# Mutating a minibinder against a CheX-like protein

The target was a chemotaxis phosphatase CheX-like protein from Pseudonocardiaceae.

Target sequence: MTEALPVPKQVRDVLSDLFNKDVTVNIADVPSADDVSAVAVYTRDPGMTLHGVIGFDLQLAANAAAAMGLVPPGGAEACVEDGELSGLLTDILKEVCNILTVLFTRDGGPHVKFNALYTPAAAITGDIRPHLAALGNRLDLKVDIAGGYKGGMLSVVATP

Starting binder, the first reference: MSAEEAEEELRELIQEYLREAREIQKEARKKGDEGELFEEIKKLQEKMEPKFEKAYAALRAAAQ

A model of the two together, with the target as the first chain:
Amino acid sequence: MTEALPVPKQVRDVLSDLFNKDVTVNIADVPSADDVSAVAVYTRDPGMTLHGVIGFDLQLAANAAAAMGLVPPGGAEACVEDGELSGLLTDILKEVCNILTVLFTRDGGPHVKFNALYTPAAAITGDIRPHLAALGNRLDLKVDIAGGYKGGMLSVVATP
Amino acid sequence: MSAEEAEEELRELIQEYLREAREIQKEARKKGDEGELFEEIKKLQEKMEPKFEKAYAALRAAAQ
């Protein structure tokens, strides 16, 4: 049985509710592995079995964290210019990812937990990268956030 | 207030916010009530927004 993915509207609504800002999403192509700068890993019981991953490019990672943490857009812009998240935005992005567990949650489905966030890109381990590249059970979106924030690429990839 | 002091107060405020958000998520997970999760996060953001506005204003003032 293929694990269910959210639909684009569900992703839009969750992000909009989380940021308390208008969010738009559009279906996009699978991003290049080089463009993914942060990966959230989700597991299910028993045995902390890998359930899925959510990948972010740097721009979305920084701007989603800033929007969640009520950090002005300039703070996200600075991280993008630096090429990696600040410690502060990393902490905020972890909480974003913890809440995004709802995207894998279904009535009657397994109990899914946020396990870890891997960032910057060099920290994304070789056992995680194949899941980012997996075809078939994935949703790839271009995300735009209102309020002066920039958008970016989001990938939701579930195990078969 | 110095820029350093303003930055420290902002950092502490953000950590308080993140701790409260994490607790809301934990409680919603225990209850199995995802709809209430987003309502509680929205209430927290509304409570914290004026505190952040003051903190960022103080930081801007200290930088001049």
């Amino acid at each position: 049985m293929t694990e269910a993915l959210p639909v684009p509207k569900q992703v839009r609504d969750v992000l909009s509710d989380l940021f308390n800002k208008d969010v738009t999403v559009n279906i996009a192509d699978v991003p290049s592995a080089d463009d993914v700068s942060a990966v959230a890993v989700y597991t299910r019981d028993p045995g902390m079995t890998l359930h899925g991953v959510i990948g972010f490019d740097l721009q979305l990672a920084a701007n989603a964290a800033a929007a969640m943490g009520l950090v002005p857009p300039g703070g996200a812009e600075a991280c993008v210019e630096d090429g990696e998240l600040s410690g502060l935005l990393t902490d905020i992005l972890k909480e974003v990812c913890n809440i995004l567990t709802v995207l894998f949650t279904r009535d009657g489905g397994p109990h899914v937990k946020f396990n870890a966030l891997y960032t910057p890109a060099a920290a994304i381990t070789g056992d995680i990268r194949p899941h980012l590249a997996a075809l078939g059970n994935r949703l790839d979106l271009k995300v735009d956030i209102a309020g002066g924030y920039k958008g970016g690429m989001l990938s939701v990839v579930a195990t078969p | 207030m110095s820029a350093e002091e303003a930055e420290e107060e902002l950092r502490e405020l953000i950590q308080e916010y993140l701790r409260e958000a994490r607790e809301i998520q934990k409680e919603a997970r225990k209850k199995g009530d995802e709809g209430e999760l987003f309502e509680e996060i929205k209430k927290l953001q509304e409570k914290m927004e004026p505190k952040f506005e003051k903190a960022y204003a103080a930081l801007r003032a200290a930088a001049q």

Every structure and binding outcome here was predicted, and none was measured.

## Step 1: p.Phe38Trp

The first mutation modeled was p.Phe38Trp, and it appeared to impair binding. On binder helix 2, Phe38 had rested against target Val14, Asp17 and Ile99. The variant could not be placed reliably, so its contacts were unknown, but the larger indole may have overfilled this site.

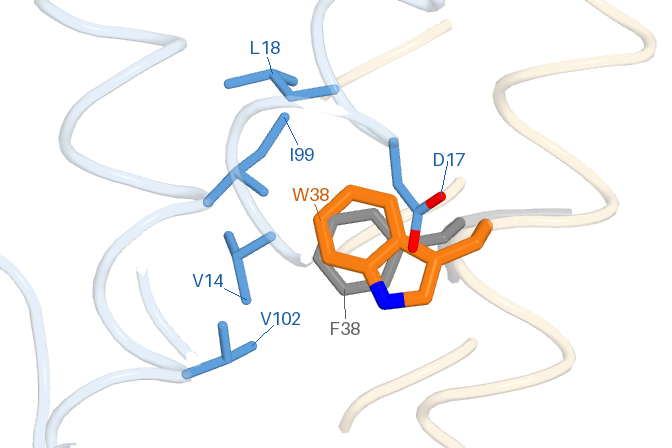
The p.Phe38Trp site near target Val14, Asp17 and Ile99, with the old side chain gray, the new one orange and target residues blue. Dashes in these pictures mark polar contacts in a single prediction; the text goes by what most predictions agree on, which may be fewer bonds.

## Step 2: p.Glu34Leu and p.Tyr56Leu

With p.Glu34Leu and p.Tyr56Leu in place, the binder was predicted to bind worse. On helix 2, Glu34 had touched target Val102, while Tyr56 had lain against the target loop at Val71 and Pro72 and hydrogen-bonded to the Leu70 backbone. Leucine cannot make that side-chain bond, but no dependable pose emerged and neither mutation could be singled out.

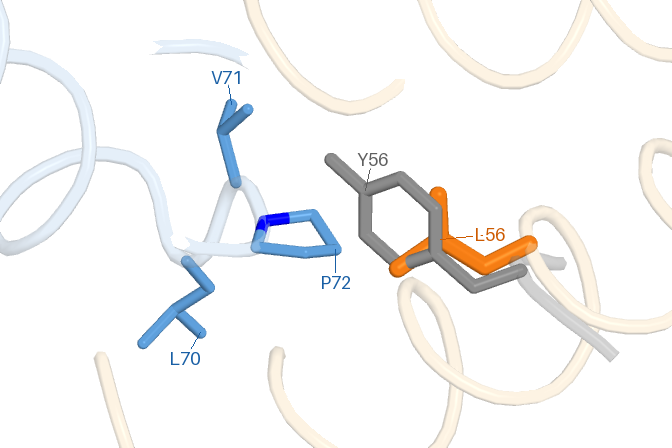
The p.Tyr56Leu site beside target Leu70, Val71 and Pro72.

## Step 3: p.Leu18Trp

Against the reference, the p.Leu18Trp variant lost on predicted affinity. On helix 1, binder Leu18 had nestled against target Asp91, Ile92 and Glu95. Tryptophan left the binding mode uncertain, suggesting too little room for a rigid double ring against this target helix.

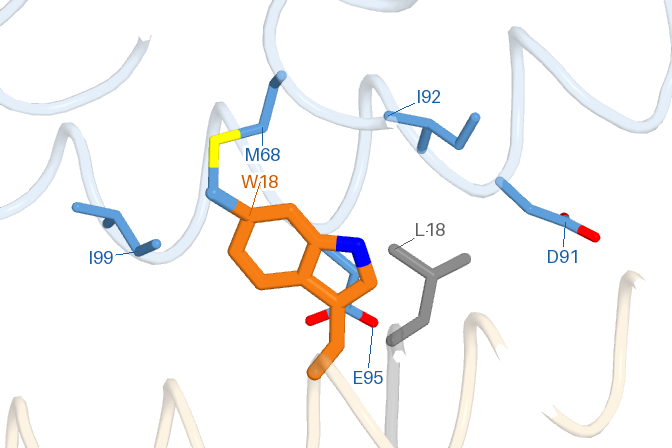
The p.Leu18Trp site with target Asp91, Ile92 and Glu95.

## Step 4: p.Ala21Ile and p.Leu37Ile

Relative to the reference, p.Ala21Ile with p.Leu37Ile probably bound about the same. On helix 1, binder residue 21 traded target Glu95 for Met68, a greasy partner suited to isoleucine. On helix 2, residue 37 lost its faint contact with target Ile99 and Val102. Binder Gln25 gained a hydrogen bond to target Glu95, but Tyr17 stopped packing against target Met68. Gains and losses may have cancelled, and the pair was not kept.

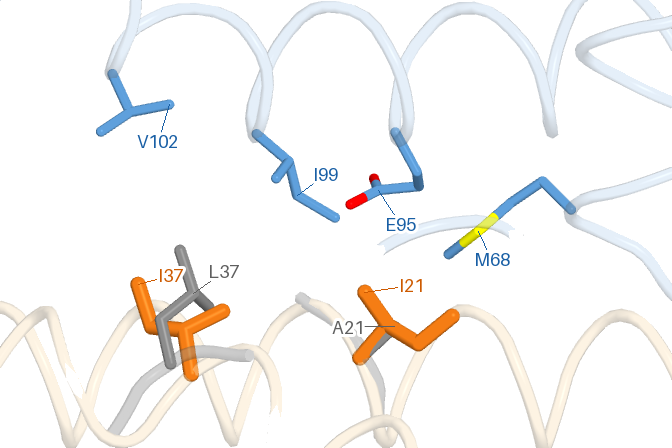
The p.Ala21Ile and p.Leu37Ile sites with target Met68, Glu95, Ile99 and Val102.

## Step 5: p.Phe38Leu

Per the model, p.Phe38Leu probably impaired recognition of the target, and it gave no trustworthy pose. Leucine is hydrophobic too, but may have covered target Val14, Asp17 and Ile99 less fully. With both larger and smaller replacements faring worse, phenylalanine's size and flat shape seemed to matter.

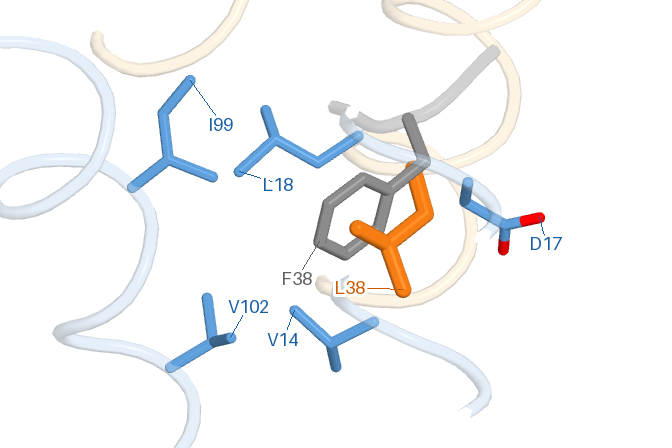
The p.Phe38Leu site with target Val14, Asp17 and Ile99.

## Step 6: p.Met48Phe

The model estimated that p.Met48Phe greatly boosted binding, and this variant became the reference. Met48, on helix 2, had only grazed target Leu70, and Phe48 made no consistent target contact. Elsewhere, binder Arg29 gained a hydrogen bond to target His111, while Tyr17 lost contact with target Gly69. These contacts did not explain so large a gain. The ring may have steadied the binder's own helices.

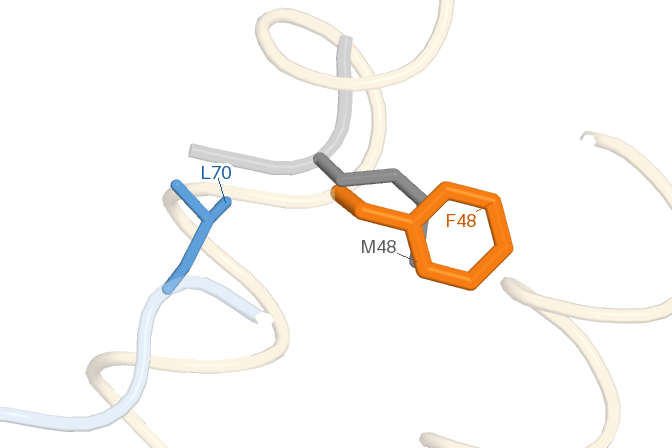
The p.Met48Phe site near target Leu70.

## Step 7: p.Tyr17Leu

Modeled next was p.Tyr17Leu, which appeared to weaken binding. On helix 1, Tyr17 had leaned on target Met68 and hydrogen-bonded to its backbone. Leu17, with no hydroxyl, touched target Gly69 instead. Binder Gln45 picked up a bond to the Met68 backbone, but Gln15 and Gln25 lost theirs to target Asp91 and Asn98. Tyrosine's polar anchor seemed hard to replace.

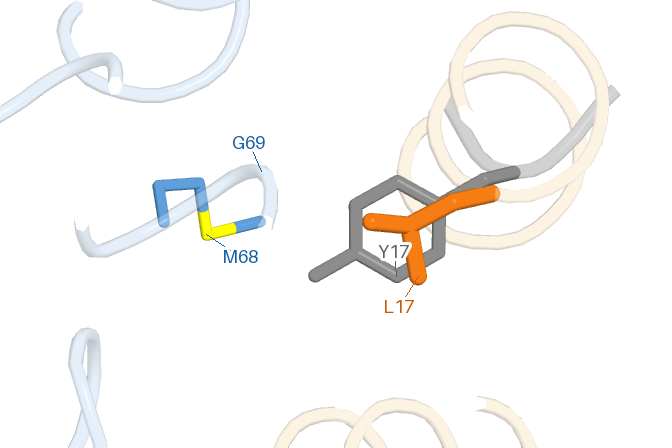
The p.Tyr17Leu site with target Met68 and Gly69.

## Step 8: p.Gln25Lys and p.Tyr56Phe

Carrying p.Gln25Lys and p.Tyr56Phe, the binder was expected to bind worse. On helix 1, Gln25 had hydrogen-bonded to the backbone of target Asn98 and touched Ile99, whereas Lys25 merely lay against Asn98. Phe56 preserved tyrosine's packing on target Val71 and Pro72. The visible losses pointed to position 25, although neither mutation was tested alone.

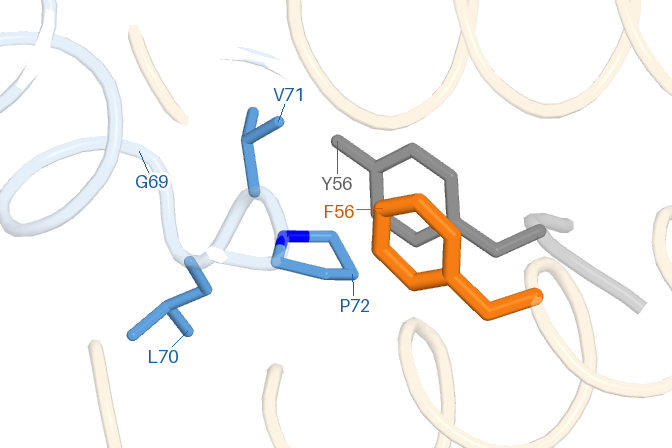
The p.Tyr56Phe site beside target Val71 and Pro72.

## Step 9: p.Gln25Arg

The p.Gln25Arg variant trailed the reference in computed affinity. Arg25 kept contact with target Ile99 but left Asn98, packing against target Leu18 and bonding to its backbone. The whole binder shifted, and its Tyr17 and Gln15 lost their hydrogen bonds to target Met68 and Asp91. The longer side chain seemed to have found a new partner at the expense of established ones.

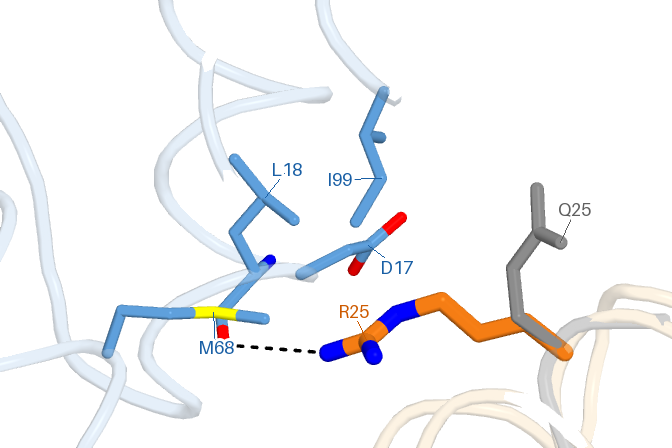
The p.Gln25Arg site near target Leu18 and Ile99, with the old binder laid onto the new pose.

## Step 10: p.Gln15Arg

Relative to the reference, p.Gln15Arg probably bound far worse. Gln15, on helix 1, had hydrogen-bonded to target Asp91. Arginine could in principle pair with that carboxylate, but Arg15 found no lasting target contact. A nearby opposite charge did not guarantee a salt bridge, though the missing bond alone hardly explained the size of the drop.

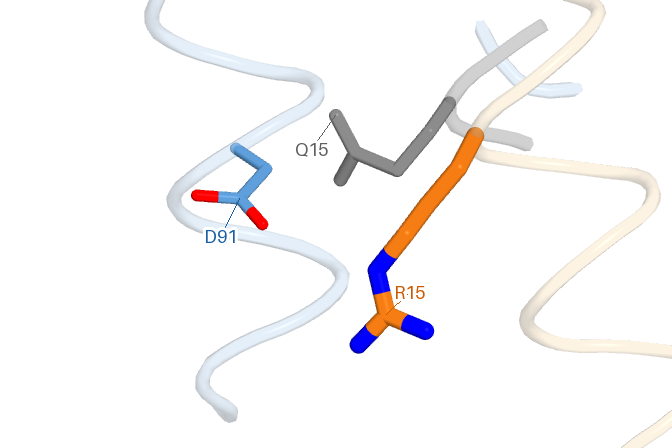
The p.Gln15Arg site with target Asp91.

## Step 11: p.Ile14Asn and p.Gln25Arg

According to the model, p.Ile14Asn with p.Gln25Arg probably enhanced recognition, and both entered the reference. On helix 1, Ile14 had touched target Leu88 and Ile92, while Asn14 kept only Leu88. Arg25 gave up glutamine's backbone bond but lay along target Glu95, Asn98 and Ile99, forming a salt bridge with Glu95. Binder Tyr17 gained contact with target Gly69 and Leu70, and Gln15 lost its bond to target Asp91.

Since p.Gln25Arg alone had fared worse, its value apparently depended on context. Asn14 may have let the helix settle where arginine could reach Glu95, but it was never tested by itself.

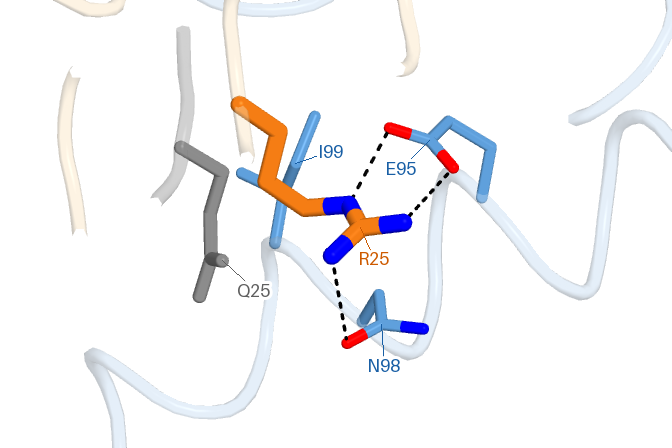
The p.Gln25Arg site with target Glu95, Asn98 and Ile99.

## Step 12: p.Leu37Thr and p.Phe52Gln

The model estimated that p.Leu37Thr with p.Phe52Gln sharply diminished binding. Binder Leu37 had by then come to rest on target Ile99, whereas Thr37 only brushed Asn20. Gln52, also on helix 2, kept phenylalanine's contact with target Leu70 and added a bond to the Gly69 backbone. However, the binder moved, and Tyr17 lost its bond to target Met68. Together, the polar replacements probably sacrificed more hydrophobic packing than the new bond repaid.

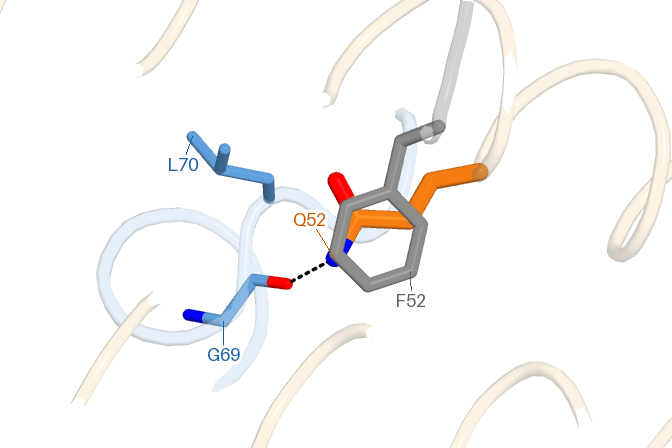
The p.Phe52Gln site with target Gly69 and Leu70.

## Step 13: p.Tyr17Leu

Modeled on the current reference, p.Tyr17Leu appeared to impair binding. Leu17 retained tyrosine's packing against target Gly69 and Leu70 but could not bond to the Met68 backbone. Binder Arg29 gained a bond to target Asn98, while Leu37 left target Ile99. The Tyr17 hydrogen bond was lost in both leucine variants, which suggested that it mattered.

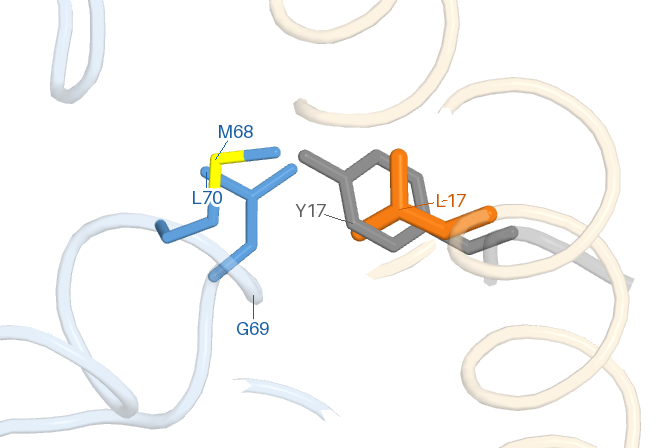
The p.Tyr17Leu site with target Met68, Gly69 and Leu70.

## Step 14: p.Arg22Lys

With p.Arg22Lys in place, the binder was predicted to bind better, and the mutation was kept. On helix 1, Lys22 lay against target Glu95 as arginine had, preserving a positive charge beside the acid. Binder Arg29 gained a hydrogen bond to the backbone of target Asn98. That bond may have helped, but it had also appeared in the step 13 variant, so the cause remained uncertain.

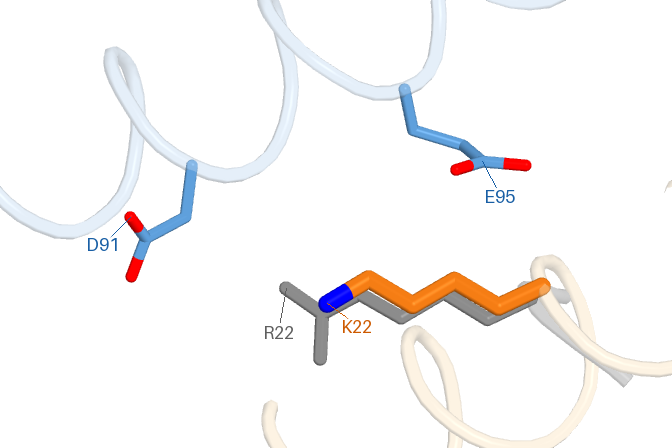
The p.Arg22Lys site with target Asp91 and Glu95.

## Step 15: p.Lys22Asn and p.Glu34Arg

Against the reference, the variant with p.Lys22Asn and p.Glu34Arg lost heavily on predicted affinity. The shorter, neutral Asn22 scarcely reached target Glu95, and Arg34 did not maintain glutamate's contact with target Val102. The binder repositioned, breaking the bond from its Tyr17 to target Met68. Removing one charge or reversing the other could have been responsible.

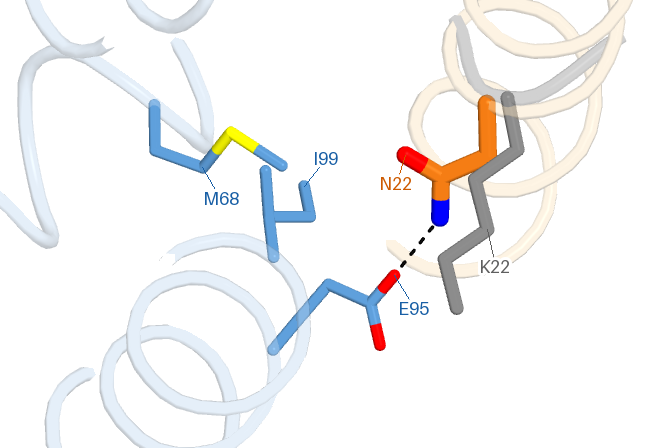
The p.Lys22Asn site near target Glu95, with the old binder laid onto the new pose.

## Step 16: p.Lys42Trp

Relative to the reference, p.Lys42Trp probably bound much worse. Lys42, on helix 2, had lain against Asn20 in a target loop. The variant had no convincing pose, but a bulky ring plausibly suited this polar spot less than a flexible, charged chain.

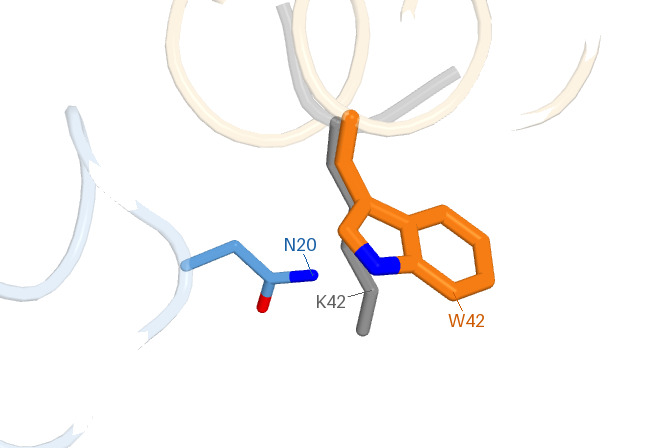
The p.Lys42Trp site near target Asn20, with the variant laid onto the earlier design's pose.

## The final design

The best design was the step 14 reference, carrying p.Ile14Asn, p.Arg22Lys, p.Gln25Arg and p.Met48Phe. It had a confidently modeled interface and was predicted to bind far better than the start.

Final sequence: MSAEEAEEELRELNQEYLREAKEIRKEARKKGDEGELFEEIKKLQEKFEPKFEKAYAALRAAAQ

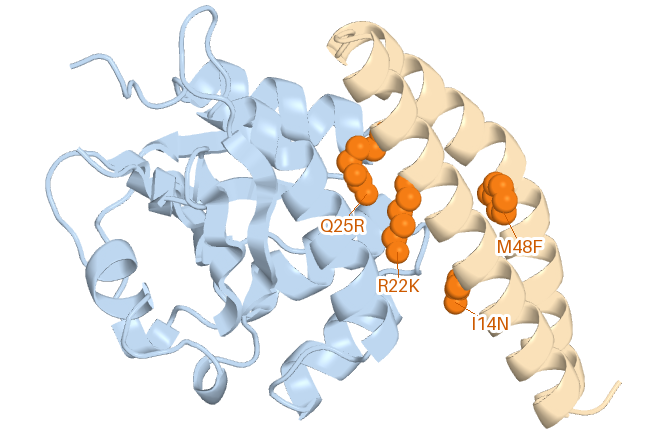
The final complex, with the target pale blue, the binder pale orange and the side chains that differ from the start as orange spheres.

## What the predictions favored

On binder helix 1, the predictions favored Tyr17, which bonded to the target's Met68 backbone and packed along Met68 to Leu70, and a compact Leu18 against target Asp91, Ile92 and Glu95. Long, positive side chains suited the target's Glu95 and Asn98: Lys22, Arg29 and Arg25, the last favored only alongside Asn14. Glutamine was preferred to arginine at binder position 15.

On helix 2, they favored Phe38 against target Asp17, Leu18 and Ile99, a flexible Lys42 beside target Asn20, and Phe48, whose benefit seemed indirect. Binder Gln45 bonded to the target's Leu18 backbone but was never varied. Glu34 at target Val102, hydrophobic Leu37, and aromatic Phe52 and Tyr56 at the target's Leu70 to Pro72 loop looked worth keeping, although they were changed only in paired mutations.

The predictions argued against tryptophan at binder positions 18, 38 and 42, and against leucine at 17 and 38. They also disfavored every variant that shifted the pose and broke the Tyr17 backbone bond, whatever new contacts it offered.